# Redesigning a nanobody against a dodecin domain-containing protein

The starting design was a 126-residue nanobody that sat across the strands and helix of its target, a dodecin domain-containing protein. All structures and outcomes here were predicted by computation, and none was measured in the laboratory.

Target sequence: MSVARITTLSSNSKTSFDAAIKEGIERANKTLRGVTGAWVKEQKVEIADGAVVAWHVVLEVTFVLED

Starting nanobody: QVQLVESGGGLVQAGGSLRLSCAASGLTPFLKAMAWFRRAPGKEREFVAAITLILGSTYYADSVKGRFTISRDHAKNTVSLQMNSLRPEDTAVYYCAASEIFIEANPGEDDAYDYWGQGTRVTVSA

Predicted complex (target, then binder):
Amino acid sequence: MSVARITTLSSNSKTSFDAAIKEGIERANKTLRGVTGAWVKEQKVEIADGAVVAWHVVLEVTFVLED
Amino acid sequence: QVQLVESGGGLVQAGGSLRLSCAASGLTPFLKAMAWFRRAPGKEREFVAAITLILGSTYYADSVKGRFTISRDHAKNTVSLQMNSLRPEDTAVYYCAASEIFIEANPGEDDAYDYWGQGTRVTVSA
């Protein structure tokens, strides 16, 4: 029987929300086993000189522990 | 990108205290966490402590819990490690690390950190 757990992941990108999510999950796959999904909990941008300069996400990442 | 400079290393007697600092410069507003790792002679680098830069949540290796305190100075982009009750086995080169991605379940994985300082040596004599 597998047990699903959730951990919080904070990430950002200088490109887009999609990139921030992808880079975050790539890191999760390197440091966790059994990553199966994630929910986007928060999205925000930072703005400087009228332009978006950073895309931030907080994810709730689901991963599975083997028994 | 981000540069990390450690300071505060040195020689101290067992039972003594030492405070390390790590100054971050560059694109520091994108950092999510900073951490300390150490490498003793002949050993692999090991996790010591981490702190998140938004909420200030802290994480410690069992071997230092209760003796070491990680903290941040928000105004200076500086993270400090207060090391109390030092033991000879704490002798190591201490490295500051930082990441633009933080995962709460696994703060001690060195693959989780993108930026590394050059290290500062701590020697604890008997």
């Amino acid at each position: 029987m597998s047990v699903a757990r959730i951990t919080t992941l904070s990430s950002n990108s200088k490109t887009s929300f999609d990139a921030a999510i992808k880079e975050g999950i790539e890191r999760a796959n390197k440091t966790l086993r059994g990553v199966t999904g994630a929910w986007v909990k928060e999205q925000k941008v930072e703005i400087a000189d009228g332009a978006v300069v950073a895309w931030h996400v907080v994810l709730e990442v689901t991963f599975v522990l083997e028994d | 990108q981000v540069q990390l400079v450690e300071s505060g290393g040195g020689l101290v007697q067992a039972g003594g205290s030492l405070r390390l600092s790590c100054a971050a410069s560059g694109l520091t507003p994108f950092l999510k966490a900073m951490a300390w790792f150490r490498r003793a002679p002949g050993k692999e680098r090991e996790f010591v402590a981490a702190i998140t830069l938004i909420l200030g949540s802290t994480y410690y290796a069992d071997s230092v819990k209760g003796r070491f305190t990680i903290s941040r100075d928000h105004a200076k982009n500086t993270v400090s490690l207060q090391m109390n009750s030092l033991r000879p086995e704490d002798t190591a080169v201490y490295y500051c690390a930082a990441s633009e991605i933080f995962i709460e379940a696994n703060p001690g994985e060195d693959d989780a950190y993108d930026y590394w300082g050059q290290g500062t040596r701590v020697t604890v004599s008997a």

Residues are numbered sequentially along each chain, not by an antibody scheme. The binder's CDR3 ran alongside a target strand, with F102 and E104 making backbone hydrogen bonds to the target's S10 and T8. Binder I101 and I103 rested between target L9 and the helix, and binder D114 formed a salt bridge with target R27. From CDR1, F30 and K32 met the target around N12.

## 1. P29I

Binder P29, in CDR1, had no consistent contact with the target. With isoleucine there, predicted binding was essentially unchanged, and the starting design was kept. The new side chain only grazed target E46 and H56, probably too lightly to matter.

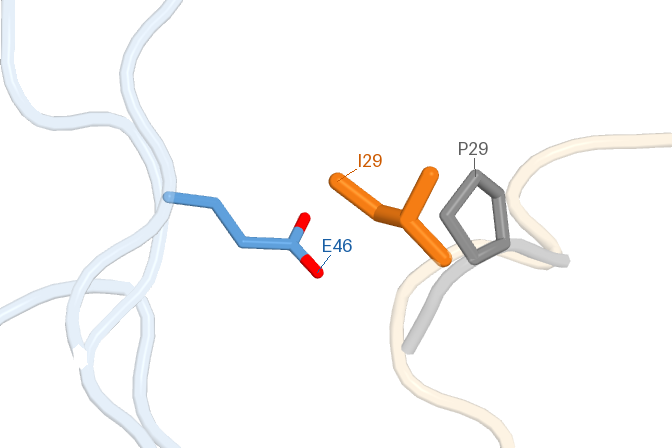
P29I near target E46, with the old side chain in gray, the new one in orange and the target's residues in blue. Throughout, dashed lines are the polar contacts of just the one model drawn; some don't hold up in repeat predictions, and the text doesn't count them.

## 2. I103Y

Binder I103, in CDR3, lay against the target's strand residue L9 and helix residues R27 and A28. The tyrosine mutant scored far below the starting design and was dropped. It could not be placed reliably on the target. A large ring with a polar tip may fit poorly between strand and helix.

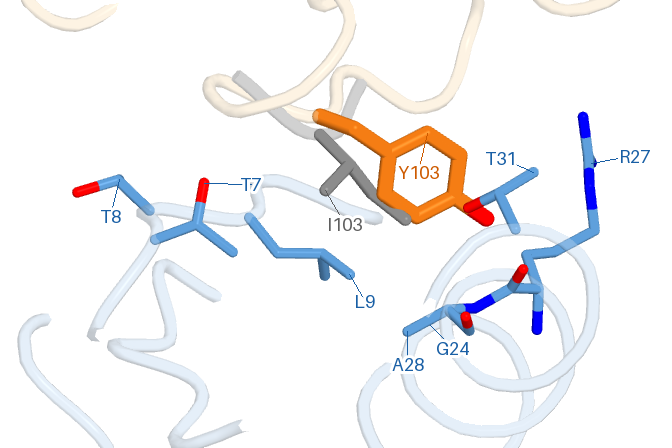
I103Y with target T7, T8, L9, G24, R27, A28 and T31.

## 3. N106L

In CDR3, N106 made a hydrogen bond to the backbone of target T31. Changing it to leucine left predicted binding about the same, so asparagine stayed. The leucine leaned on target T31 and L32, and this nonpolar contact may have roughly repaid the lost bond.

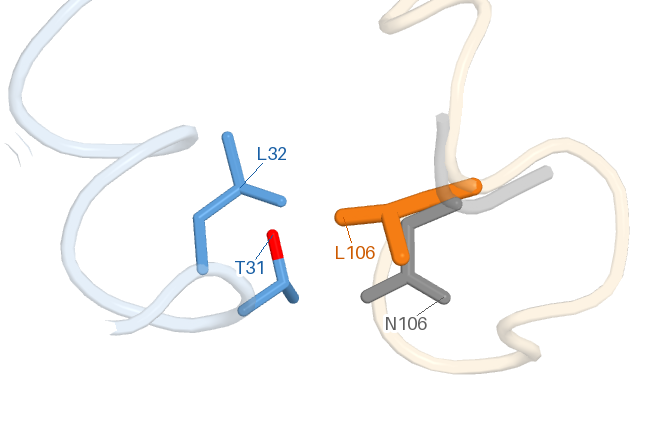
N106L beside target T31 and L32.

## 4. I101L

Binder I101, in CDR3, nestled against target L9, G24 and R27. The leucine mutant was a far poorer predicted binder than the starting design and was discarded. No dependable model of the complex emerged. Since the two side chains are isomers, shape was the likely issue: isoleucine branches closer to the backbone, which also suits an extended strand.

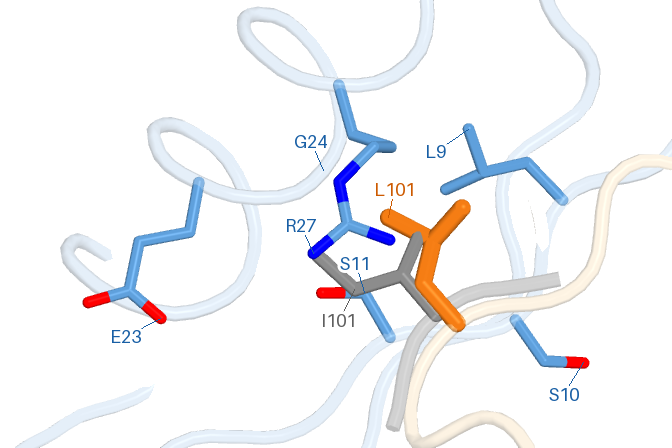
I101L among target L9, S10, S11, E23, G24 and R27.

## 5. L27A/I101W

This mutant shortened L27 in CDR1, which only brushed target K14, and put tryptophan in place of binder I101, next to target L9, G24 and R27. Predicted binding was reduced relative to the starting design, and neither change was kept. The binding geometry was uncertain. Tryptophan may have been too bulky against the helix, though its effect could not be separated from that of L27A.

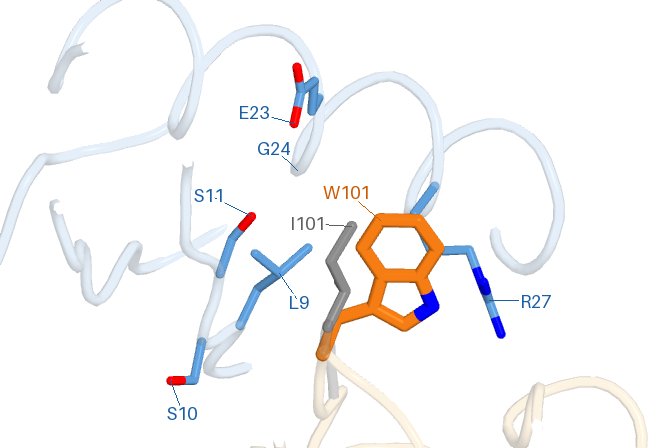
I101W with target L9, S10, S11, E23, G24 and R27.

## 6. L55E

Binder L55, in CDR2, made no lasting contact with the target. The glutamate mutant scored above the starting design and became the best design so far. Glutamate formed no regular contact either, so the contacts did not explain the gain. A polar side chain may simply have suited this position better.

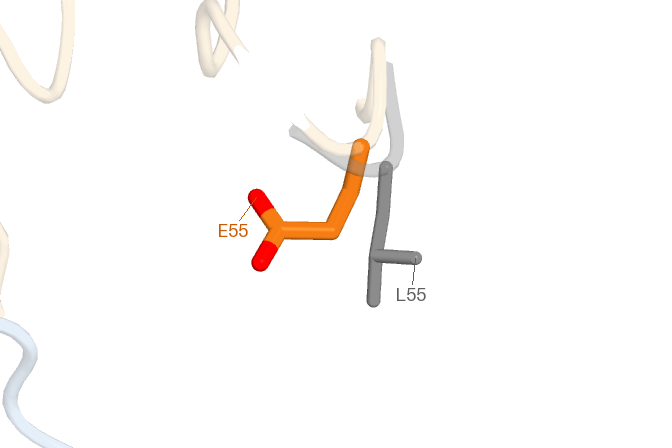
L55E, with no target residue near enough to be drawn.

## 7. F30Y/I101F

In CDR1, F30 touched target N12, K14 and A54 and made a backbone hydrogen bond to N12, while binder I101 lay against target L9, E23, G24 and R27. With tyrosine and phenylalanine in their places, the mutant scored below the best design so far and was set aside.

Binder Y30 gained a hydrogen bond to the backbone of target V53 but stopped packing against N12. Binder F101 touched target S11 instead of L9, and binder S99 lost its hydrogen bond to target R27. A poorer fit between strand and helix was a plausible cause, although neither change was tested alone.

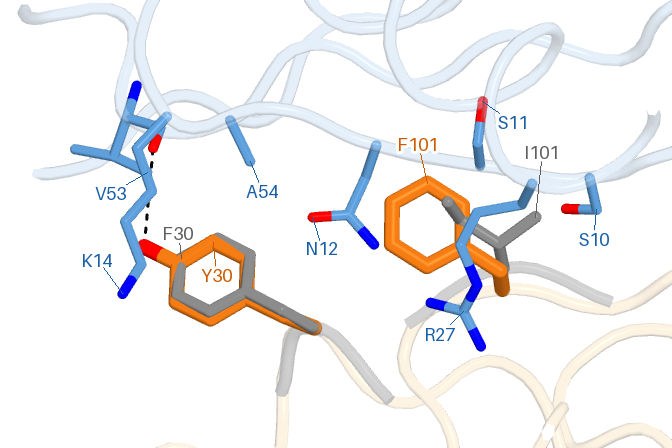
F30Y/I101F with target S10, S11, N12, K14, R27, V53 and A54.

## 8. K32E

Binder K32, in CDR1, lay along target S10, S11 and N12 and hydrogen-bonded to S10 and H56. Reversing its charge with glutamate left predicted binding effectively unchanged, and lysine was retained. Glutamate bonded to the same two partners, though it packed only against S10. Hydrogen bonding therefore seemed to matter more here than the sign of the charge.

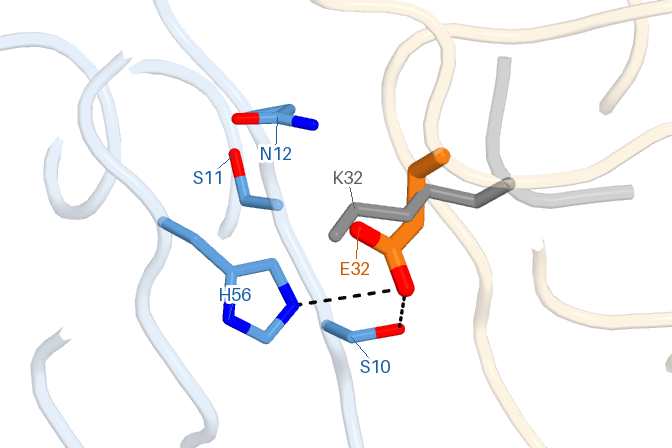
K32E facing target S10, S11, N12 and H56.

## 9. F30Y/N106Y

Tyrosines replaced binder F30, which contacted target N12, K14 and A54, and binder N106, which hydrogen-bonded to target T31. The result was a poorer predicted binder than the best design so far and was not pursued. Its position on the target was unresolved, so contacts offered no explanation. Both mutants containing F30Y had lost ground, but each carried a second change that could have been responsible.

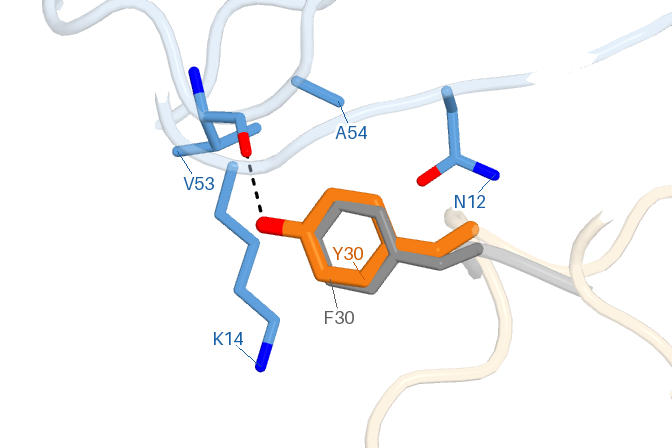
F30Y beside target N12, K14, V53 and A54.

## 10. F102Y

Binder F102, in CDR3, paired backbone to backbone with target S10. Changing it to tyrosine sharply reduced predicted binding, and the best design so far stood. The mutant had no trustworthy placement. Tyrosine can make the same backbone bond, so that contact did not explain the loss; perhaps the ring's surroundings could not accommodate a hydroxyl.

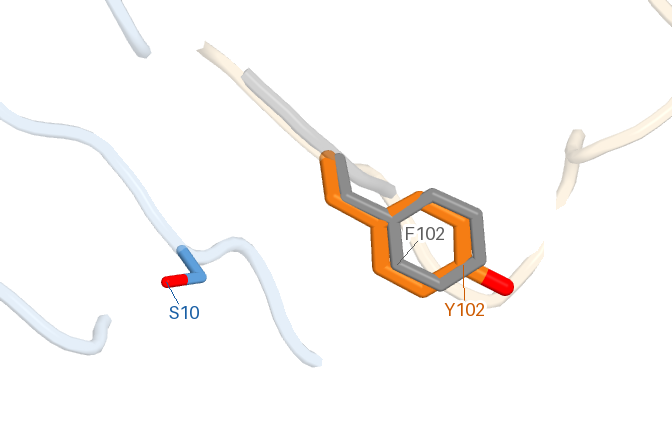
F102Y next to target S10.

## 11. K32M/I101E

Methionine replaced binder K32, the hydrogen-bond partner of target S10 and H56, and glutamate replaced binder I101, which touched target L9, E23, G24 and R27. This mutant scored far below the best design so far and was rejected. How it would sit was unclear. Burying a negative charge near target L9 and E23 was probably costly, but losing the lysine's hydrogen bonds could also have contributed.

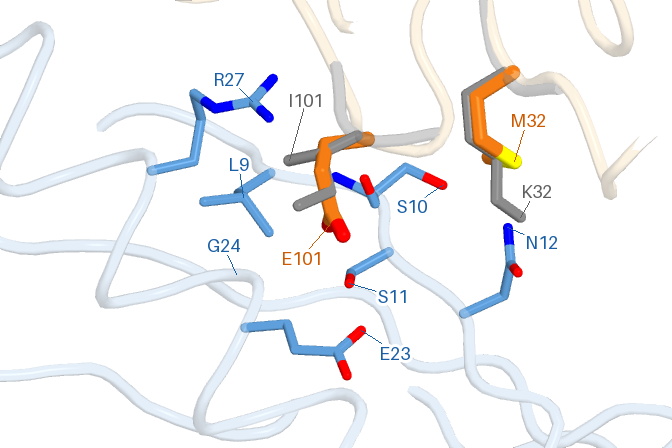
K32M/I101E laid onto the earlier design's pose, with target L9, S10, S11, N12, E23, G24 and R27.

## 12. S99W

Binder S99, near the start of CDR3, hydrogen-bonded to target R27. With tryptophan there, predicted binding was greatly reduced, so serine stayed. No well-defined complex was obtained. The large ring probably removed the bond and may have crowded the arginine, which also contacted binder I101, I103 and D114.

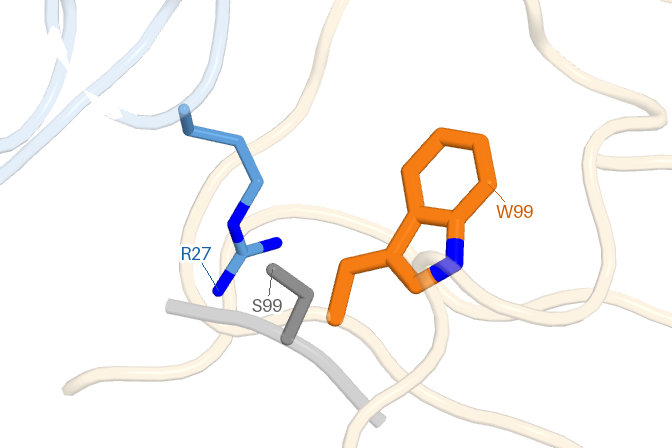
S99W beside target R27.

## 13. P107V

Binder P107, in CDR3, had no persistent contact with the target. The valine mutant was a better predicted binder, making L55E/P107V the best design so far.

Valine did not engage the target either. Binder I101 and E104 lost their packing against target E23 and T8, respectively, and binder N106 lost its bond to the backbone of target T31. The contacts thus did not account for the improvement, though removing proline's constraint may have let the loop relax.

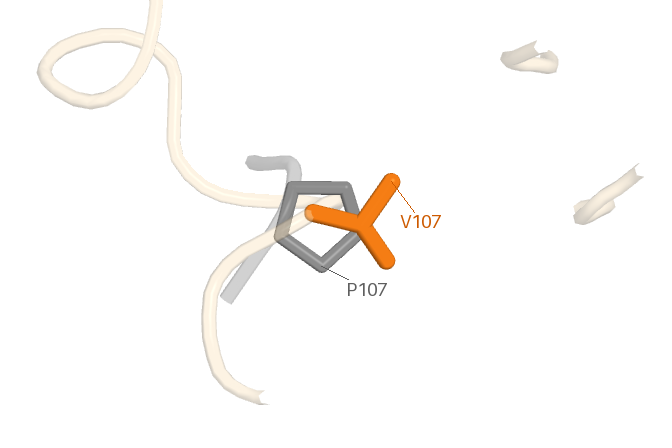
P107V, with no target residue close enough to show.

## 14. F102A/A105L

This mutant trimmed binder F102, the backbone partner of target S10, and enlarged binder A105, which touched target T7 and F63 and made a backbone hydrogen bond to T7. It scored far below the best design so far, and both changes were dropped. Its arrangement on the target could not be established. Losing the ring, crowding the alanine's site, or both may have disturbed the strand pairing.

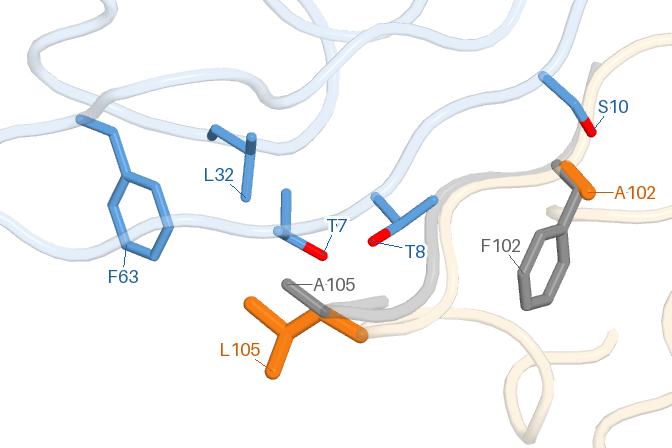
F102A/A105L with target T7, T8, S10, L32 and F63.

## 15. K32E/N106L

Two changes previously tried singly were combined. Binder K32 lay along target S10 to N12 and bonded to S10 and H56, while binder N106 bonded to target T31. Predicted binding was greatly improved, and K32E/L55E/N106L/P107V became the best design so far.

Binder E32 hydrogen-bonded to target N12 and H56, and binder L106 rested on target T31 and L32. CDR2 also joined in: I54 and E55 packed against target H56, and E55 hydrogen-bonded to it. Binder I101 and A105 lost contact with target S11 and F63, respectively. The network around H56 may have driven the gain. Neither change had helped alone, but those tests preceded P107V, so the benefit could have depended on the pairing, the altered loop or both.

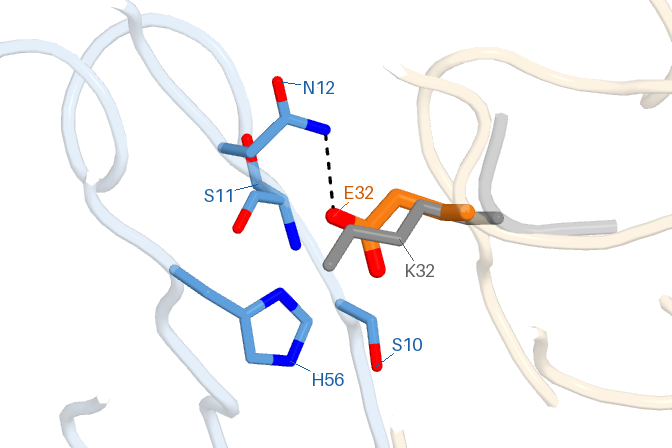
K32E with target S10, S11, N12 and H56.

## 16. E32L

Binder E32 ran along target S10, S11 and N12 and hydrogen-bonded to N12 and H56. The leucine mutant scored below the best design so far, so glutamate was kept. Leucine preserved the packing but could not form the bonds, and binder E55 lost its contacts with target H56 and V58. This suggested that a polar residue at binder position 32 helped hold CDR2 against the target.

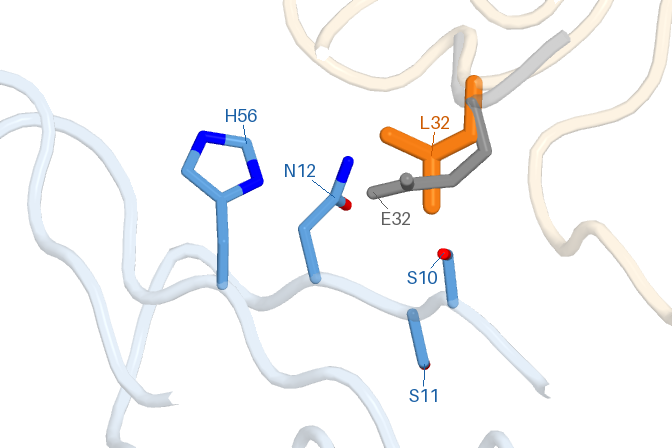
E32L facing target S10, S11, N12 and H56.

## 17. E55Q

Binder E55 touched target H56 and V58 and hydrogen-bonded to H56, but lay near the like charge of target E42. With neutral glutamine, predicted binding was about the same, and the change was not adopted. Glutamine kept only the V58 contact, while binder E32 gained a bond to target S10 and binder I101 touched target S11. Relief from repulsion may have offset the lost H56 contacts.

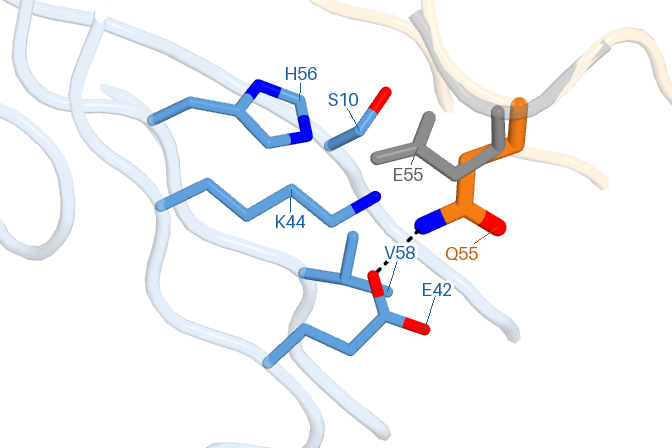
E55Q with target S10, E42, K44, H56 and V58.

## The final design and what the target favors

The best design overall was K32E/L55E/N106L/P107V, a far better predicted binder than the start, with a confidently modelled interface.

Final nanobody: QVQLVESGGGLVQAGGSLRLSCAASGLTPFLEAMAWFRRAPGKEREFVAAITLIEGSTYYADSVKGRFTISRDHAKNTVSLQMNSLRPEDTAVYYCAASEIFIEALVGEDDAYDYWGQGTRVTVSA

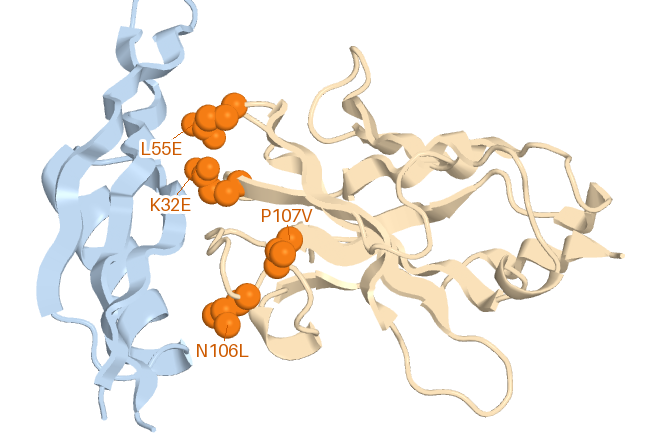
The final complex, with the target in pale blue, the binder in pale orange and the side chains changed from the start as orange spheres.

The predictions favor a CDR3 whose backbone bonds to the target's T7, T8 and S10, with isoleucines at binder positions 101 and 103 filling the space between target L9 and the helix, and binder D114 pairing with target R27. Around this core, they favor binder F30 against target N12, K14 and A54, and polar side chains at binder positions 32 and 55, near target H56. Position 55 did not need a charge. Binder E32 and L106, the latter on target T31 and L32, helped when introduced together into a design already carrying E55 and V107.

The predictions argue against reshaping the CDR3 core, where S99W, I101L, F102Y and I103Y were each very costly, and against replacing binder E32 with leucine, which cannot make its hydrogen bonds. F30Y and A105L lost only alongside other changes, so keeping phenylalanine and a small alanine at those binder positions is a less certain preference.